# Minibinder replacements against a bacterial SMI1/KNR4 family protein

Target sequence: MLSEKVVYHCKQRGWWFDEVTQEYVSALQQIGVDPESDFALFYLHAEDGPTFVGRNHREMYQICWFVVNSNSYIMSIQGRQEGLNLPPEYIPLDSFEGEYGYFYHRSTGQVLGLGLGEEWHRFMDGTLQPQWQDFNAFLEWFWELEE

Starting binder: MEETIKIAVLLLFIFQRRRDSVVASMSHRRRHGGDDDDDDDEEAEEEIEKLEELLEALFKLIREARNGDNSDNFLEAIAEVLERLV

Folding the sequences together gives this model.
Amino acid sequence: MLSEKVVYHCKQRGWWFDEVTQEYVSALQQIGVDPESDFALFYLHAEDGPTFVGRNHREMYQICWFVVNSNSYIMSIQGRQEGLNLPPEYIPLDSFEGEYGYFYHRSTGQVLGLGLGEEWHRFMDGTLQPQWQDFNAFLEWFWELEE
Amino acid sequence: MEETIKIAVLLLFIFQRRRDSVVASMSHRRRHGGDDDDDDDEEAEEEIEKLEELLEALFKLIREARNGDNSDNFLEAIAEVLERLV
């Protein structure tokens, strides 16, 4: 169930839409996301153009928009796998600005923050673990709602 | 060889971000009446295509650098990246 804080945050800003489009449903299917997940519920209803802005002025993709409007997002999945040797279940949530990014695990629902250098080495040796146990926790962190 | 991989990975992420930015500038579809303008031109689409070719070349270079078994394939991959950087 998607966080009430997240839904309220989006509604207060005019980013929440009750209607679901088939294009965005198809986009989630194309990237292999569980249609019953909180991730899917969020991306089907929330939109503020191509990206959302949150903590520290970072931008997070509206993933469905990028899938529908180009093959750009599909290529970034491949790029993260090739560049970071990530397990294939991880998909990017942002553009990896500053050599740091956030990744959603399609099977567990966890979110991993990962950067190049020391953090990448700790990820590869198993000492860095996902910092958010579900997508709700990540969104609440991203929009500073976790109080 | 390890340094080549590090450089190629950095270039990969730089150009992926550039492609994301170009795609976002073509924000011709917002579901609910955004301020998008659909007169984005063919120049943006051409730049996206060129960036996609560069990214494919970088994928190949990273794979060849990690395999390490065939210097001809590795040199070809480098040449393909360099050709697309111009």
């Amino acid at each position: 169930m998607l966080s009430e804080k997240v839904v309220y945050h989006c509604k207060q800003r005019g980013w929440w839409f009750d209607e679901v489009t088939q294009e965005y449903v198809s986009a989630l299917q194309q990237i292999g996301v569980d249609p019953e997940s909180d991730f899917a519920l969020f991306y089907l209803h929330a939109e503020d153009g191509p990206t959302f802005v949150g903590r520290n002025h970072r931008e997070m993709y509206q993933i469905c928009w990028f899938v529908v409007n180009s093959n750009s997002y599909i290529m970034s999945i491949q790029g993260r796998q090739e560049g970071l040797n990530l397990p294939p279940e991880y998909i990017p949530l942002d553009s990896f600005e500053g050599e740091y990014g956030y990744f959603y695990h399609r099977s567990t629902g966890q979110v991993l923050g990962l950067g190049l250098g020391e953090e990448w080495h700790r990820f590869m040796d198993g000492t860095l673990q996902p910092q958010w146990q579900d997508f709700n926790a990540f969104l609440e962190w991203f929009w500073e709602l976790e109080e | 060889m390890e340094e080549t991989i590090k450089i190629a990975v950095l270039l990969l992420f730089i150009f992926q971000r550039r492609r994301d930015s170009v795609v976002a500038s073509m924000s011709h579809r917002r579901r609910h009446g955004g301020d998008d303008d659909d007169d984005d031109d063919e120049e943006a689409e051409e730049e996206i295509e060129k960036l996609e070719e560069l990214l494919e070349a970088l994928f190949k270079l990273i794979r060849e650098a990690r395999n390490g078994d065939n210097s001809d394939n590795f040199l070809e991959a480098i040449a393909e990246v360099l050709e697309r950087l111009v």

All structures and outcomes here come from computer predictions evaluated at the interface, not from measurements.

## Mutant 1

Problem: What does I62K do in the binder's second helix?

Solution: The modelled interface deteriorates sharply. I62 only grazes target E82, yet the lysine mutant cannot be placed reliably. Isoleucine may support the binder's own core, where a charge would be costly.

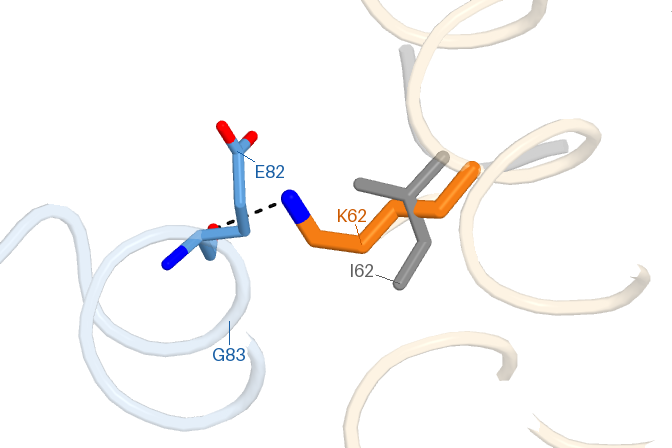
I62K near target E82 and G83, with the old side chain gray, the new one orange and target residues blue. These views use one predicted model apiece and draw its polar contacts as dashes; the text counts only contacts that most of the models share.

## Mutant 2

Problem: How does I5M, early in the binder's first helix, fare?

Solution: It is predicted to be helpful and is carried forward. Neither side chain keeps hold of the target, so the effect seems indirect. Binder M1 gains contacts with target W120 and H121, and binder L10 with target L116, while binder F13 and R19 shed some.

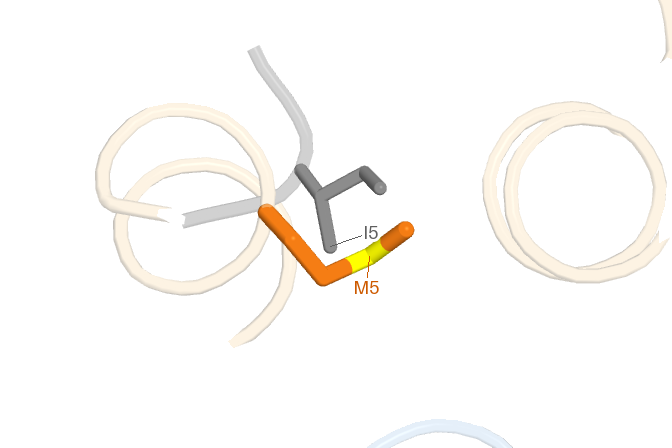
I5M, with no target residue close enough to draw.

## Mutant 3

Problem: What follows from D20S, midway along the first helix?

Solution: Predicted affinity is much lower. D20 hydrogen-bonds to target Y61 and S72, and without it no dependable binding pose emerges. Serine, short and uncharged, probably cannot replace the carboxylate between those hydroxyl groups.

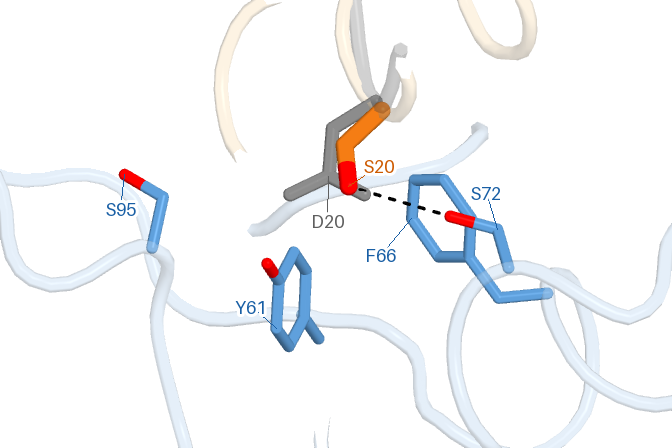
D20S near target Y61, F66, S72 and S95.

## Mutant 4

Problem: How does E52L, in the second helix, compare with the best design so far?

Solution: It is inferior by the score. Both side chains lie against target M75, and binder K6 gains contact with target L116. Leucine ought to suit a methionine neighbor, so the contacts leave the decline unexplained.

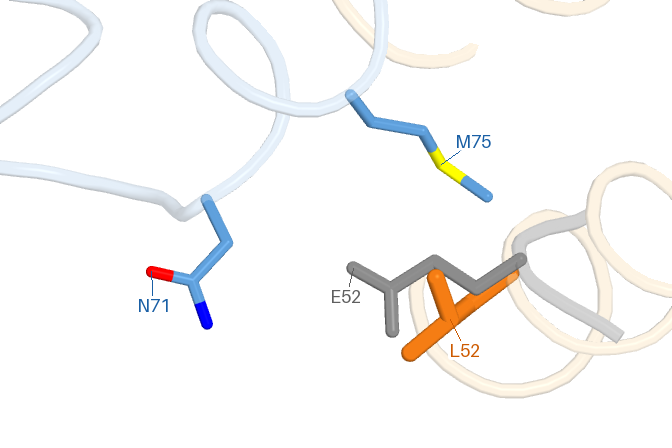
E52L near target N71 and M75.

## Mutant 5

Problem: What does F13L/R17L do in the first helix?

Solution: The pair is predicted to be very harmful, leaving the binder's placement uncertain. Previously F13 rests against target R80, L84 and F96, while R17 lines target S95 and E97 and hydrogen-bonds to the F96 backbone. Leucine offers neither a ring nor a polar tip, but neither replacement can be blamed individually.

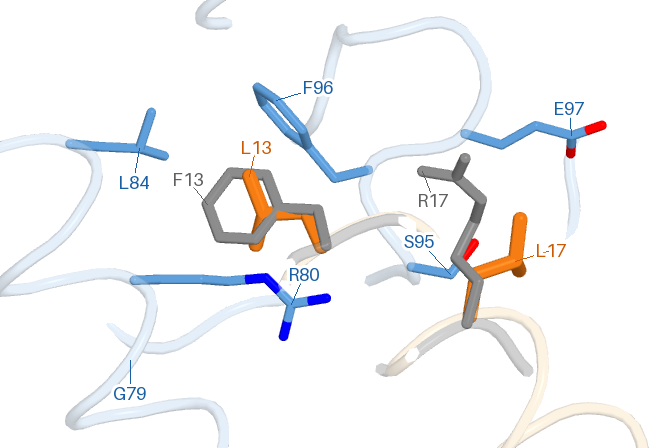
F13L/R17L near target G79, R80, L84, S95, F96 and E97.

## Mutant 6

Problem: What about R30M, late in the first helix?

Solution: It is predicted to be harmless but brings no gain, and is not kept. Arginine and methionine both just brush target N69, suggesting that charge matters little here.

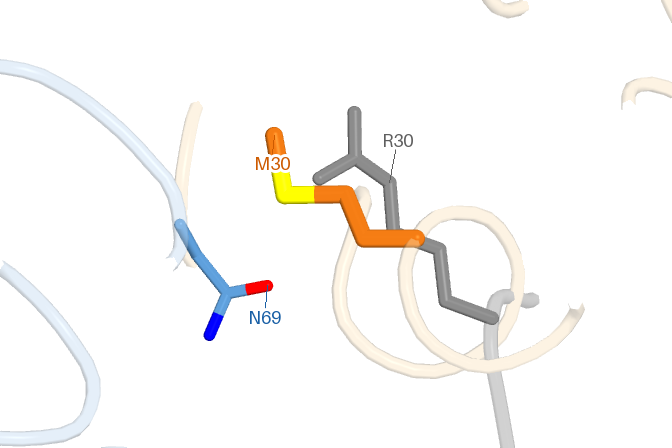
R30M near target N69.

## Mutant 7

Problem: How does R19L, in the first helix, affect the interface?

Solution: The modelled interface improves greatly, and this becomes the best design so far. R19 hydrogen-bonds to target N71 and S72, whereas leucine simply rests against S72. Binder D20 also loses its bond to S72 in this model. A compact, helix-friendly side chain may fit better than a flexible charged one, though the contacts alone do not explain the gain.

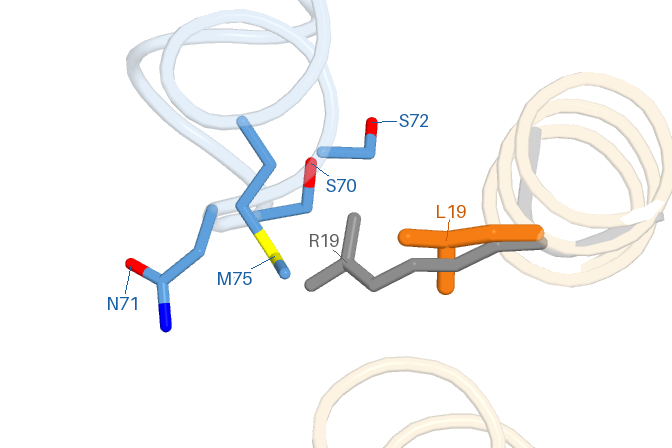
R19L near target S70, N71, S72 and M75.

## Mutant 8

Problem: What does F13I do on its own in the first helix?

Solution: Predicted affinity is essentially unchanged, and F13 stays. Isoleucine retains target F96 but loses R80 and L84, while binder R17 gains a hydrogen bond to target S95. The ring appears dispensable, hinting that R17L hurts mutant 5, although that mutant has a different background and leucine at position 13.

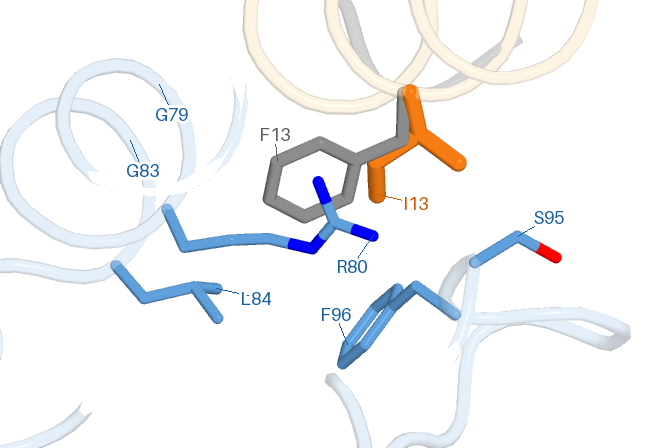
F13I near target G79, R80, G83, L84, S95 and F96.

## Mutant 9

Problem: Does the neighboring L12M change anything?

Solution: The mutant is about level by the score, so L12 remains. Both residues cover target G79, whose lack of a side chain plausibly leaves room for either hydrophobic shape.

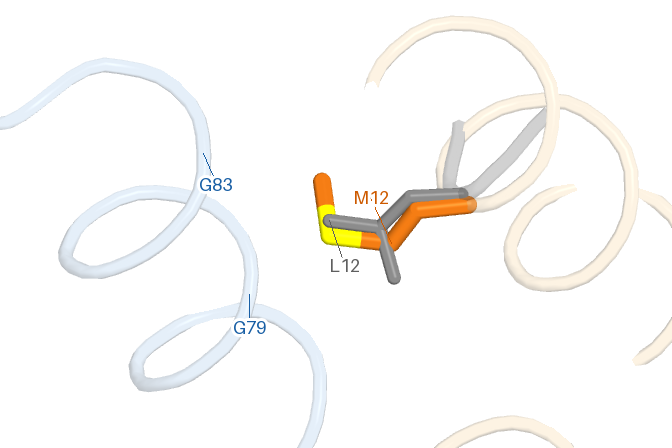
L12M near target G79 and G83.

## Mutant 10

Problem: How does M1W/R30K, at the binder's N-terminus and late in its first helix, fare?

Solution: Predicted affinity is lower. M1 touches target W120 and forms a backbone hydrogen bond to target H121, whereas tryptophan makes no lasting contact. Lysine loses R30's faint contact with target D48 and G49. Since position 30 tolerates methionine, M1W is the likelier cause, though it is not tested alone.

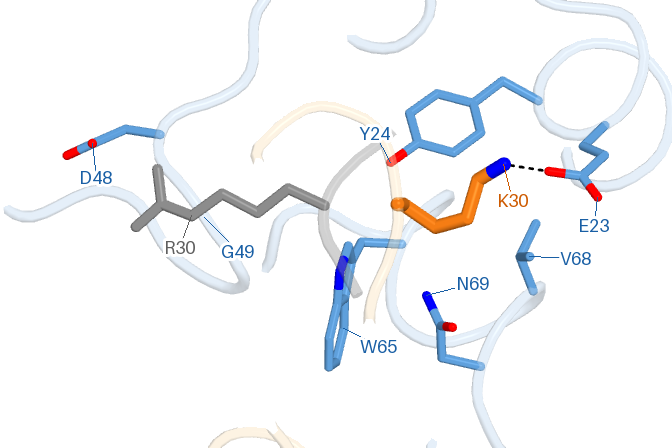
R30K near target E23, Y24, D48, G49, W65, V68 and N69.

## Mutant 11

Problem: What comes of L10Y/F59Y, which places a tyrosine in each of the first two helices?

Solution: The modelled interface deteriorates. Y10 keeps L10's contact with target E99 but loses L116. Y59 retains F59's contacts with target M75, Q78 and G79 and adds a hydrogen bond to the M75 backbone. Lost hydrophobic contact or a buried hydroxyl could be responsible, but the effects cannot be separated.

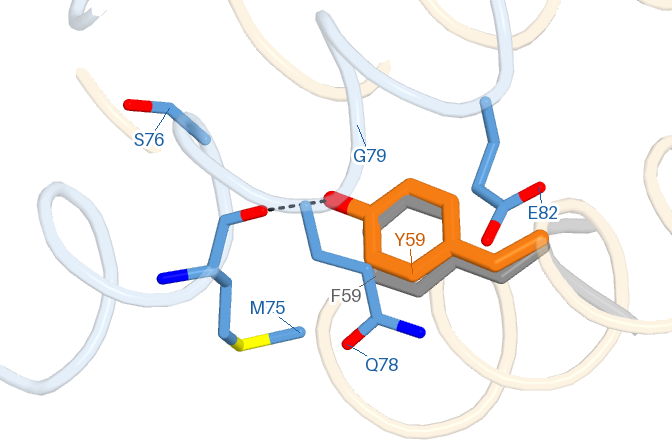
F59Y near target M75, S76, Q78, G79 and E82.

## Mutant 12

Problem: How does R17K/E52S, spanning the same two helices, compare?

Solution: It is inferior by the score. Lysine only skims target S95 and E97, which R17 contacts firmly, so charge alone may not substitute for arginine's broad tip. Serine, like E52, touches target M75, but favors helices less. Either replacement could contribute.

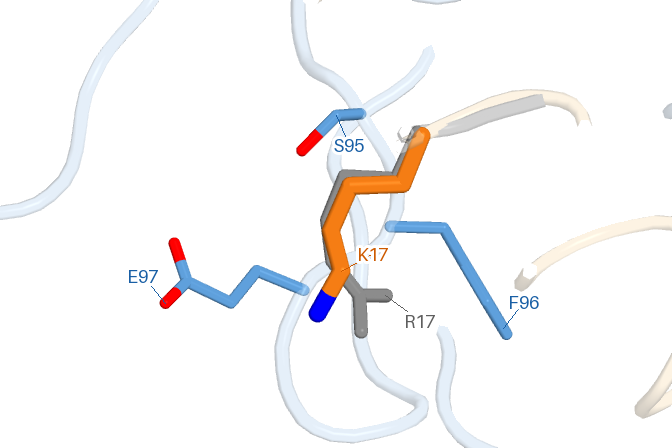
R17K near target S95, F96 and E97.

## Mutant 13

Problem: What does A24I/R31A do in the later part of the first helix?

Solution: The pair is predicted to be helpful, and both replacements are carried forward. A24 touches only target P50, while isoleucine also reaches W65 and F66. A31 gives up R31's target contacts, including a salt bridge to E47. Fuller coverage of the aromatic patch plausibly outweighs that loss, although neither replacement is isolated.

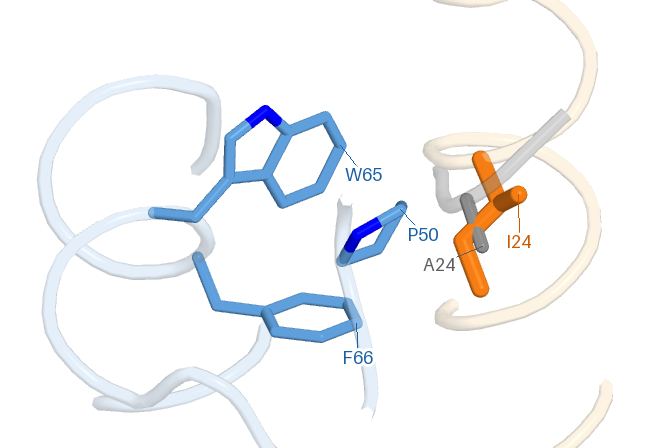
A24I near target P50, W65 and F66.

## Mutant 14

Problem: What happens with S27G, a helical turn beyond binder position 24?

Solution: Predicted affinity is far lower. Serine sits against target W65, which glycine scarcely reaches. The distant binder M1 also loses target W120 and H121, suggesting that glycine loosens the helix or shifts its seating.

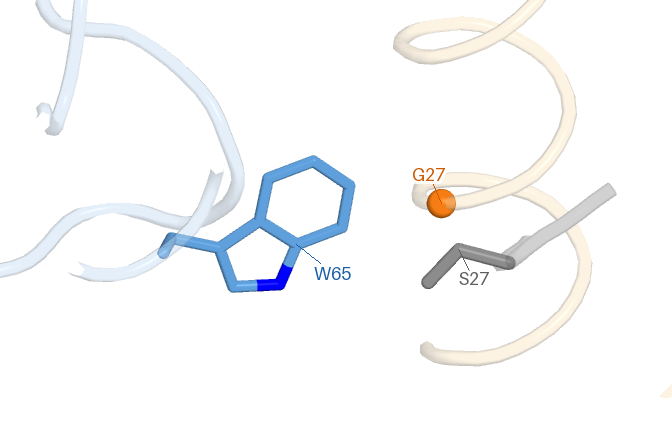
S27G near target W65.

## Mutant 15

Problem: How does L10K, in the first helix, fare?

Solution: It is predicted to be harmless, without benefit, and is not adopted. Lysine preserves leucine's contacts with target E99 and L116 and adds a salt bridge to E99, while binder K6 loses L116. Competition from water may limit that bridge's value.

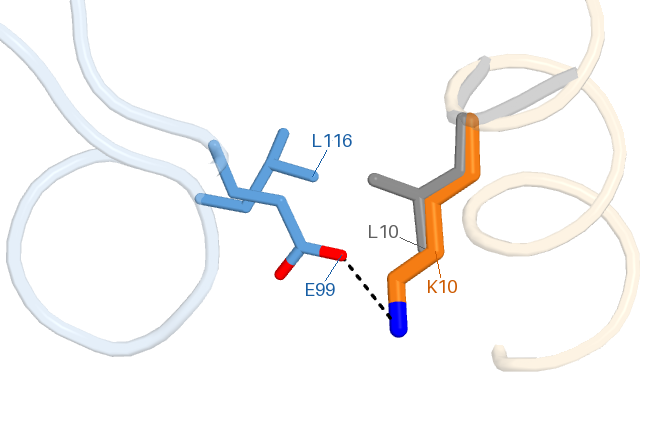
L10K near target E99 and L116.

## Mutant 16

Problem: What does I7L do early in the first helix?

Solution: The modelled interface holds steady, and I7 stays. Neither of these similar side chains consistently meets the target.

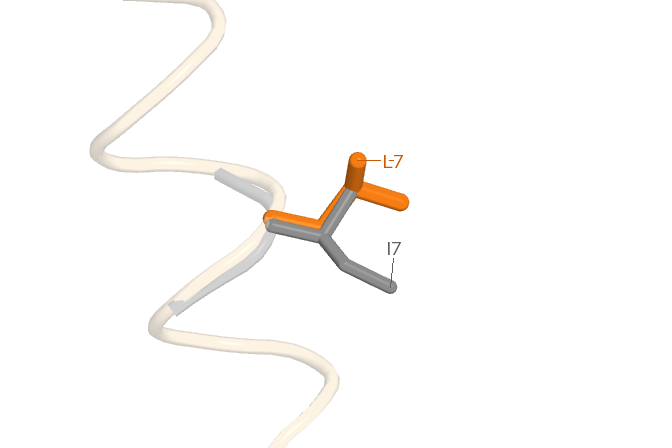
I7L, with no target residue close enough to draw.

## The final design

The best design overall is mutant 13, carrying I5M/R19L/A24I/R31A. It is far superior to the start by the score, and its interface is predicted with confidence.

Final binder: MEETMKIAVLLLFIFQRRLDSVVISMSHRRAHGGDDDDDDDEEAEEEIEKLEELLEALFKLIREARNGDNSDNFLEAIAEVLERLV

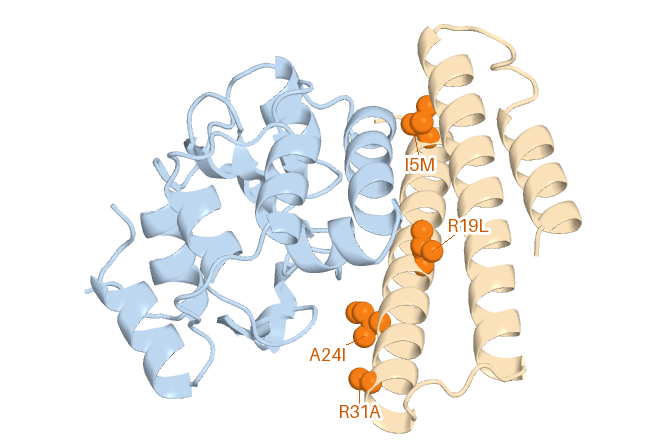
The final complex, with the target pale blue, the binder pale orange and side chains that differ from the start as orange spheres.

## What this target wants

The predictions favor a first helix with aspartate at position 20, bonding to target Y61 and S72, and probably arginine at 17, along target S95 to E97. They favor hydrophobic residues nearby: leucine at 19 against target S72, phenylalanine or isoleucine at 13 against target F96, leucine or methionine at 12 over target G79, and, with R31A, isoleucine at 24 on target P50, W65 and F66. Binder S27 adds contact with W65. Methionine at 5 helps, apparently indirectly, and binder M1 reaches target W120.

In the second helix, binder E52, L55, E56 and F59 surround target M75, while binder R63 and R66 engage target E82. Of these, only positions 52 and 59 are varied, and the predictions favor the originals.

The clearest replacements to avoid are D20S, S27G, I62K and the pair F13L/R17L. Added hydrogen bonds or salt bridges do not by themselves promise higher predicted affinity: both R19L and A24I/R31A give some up.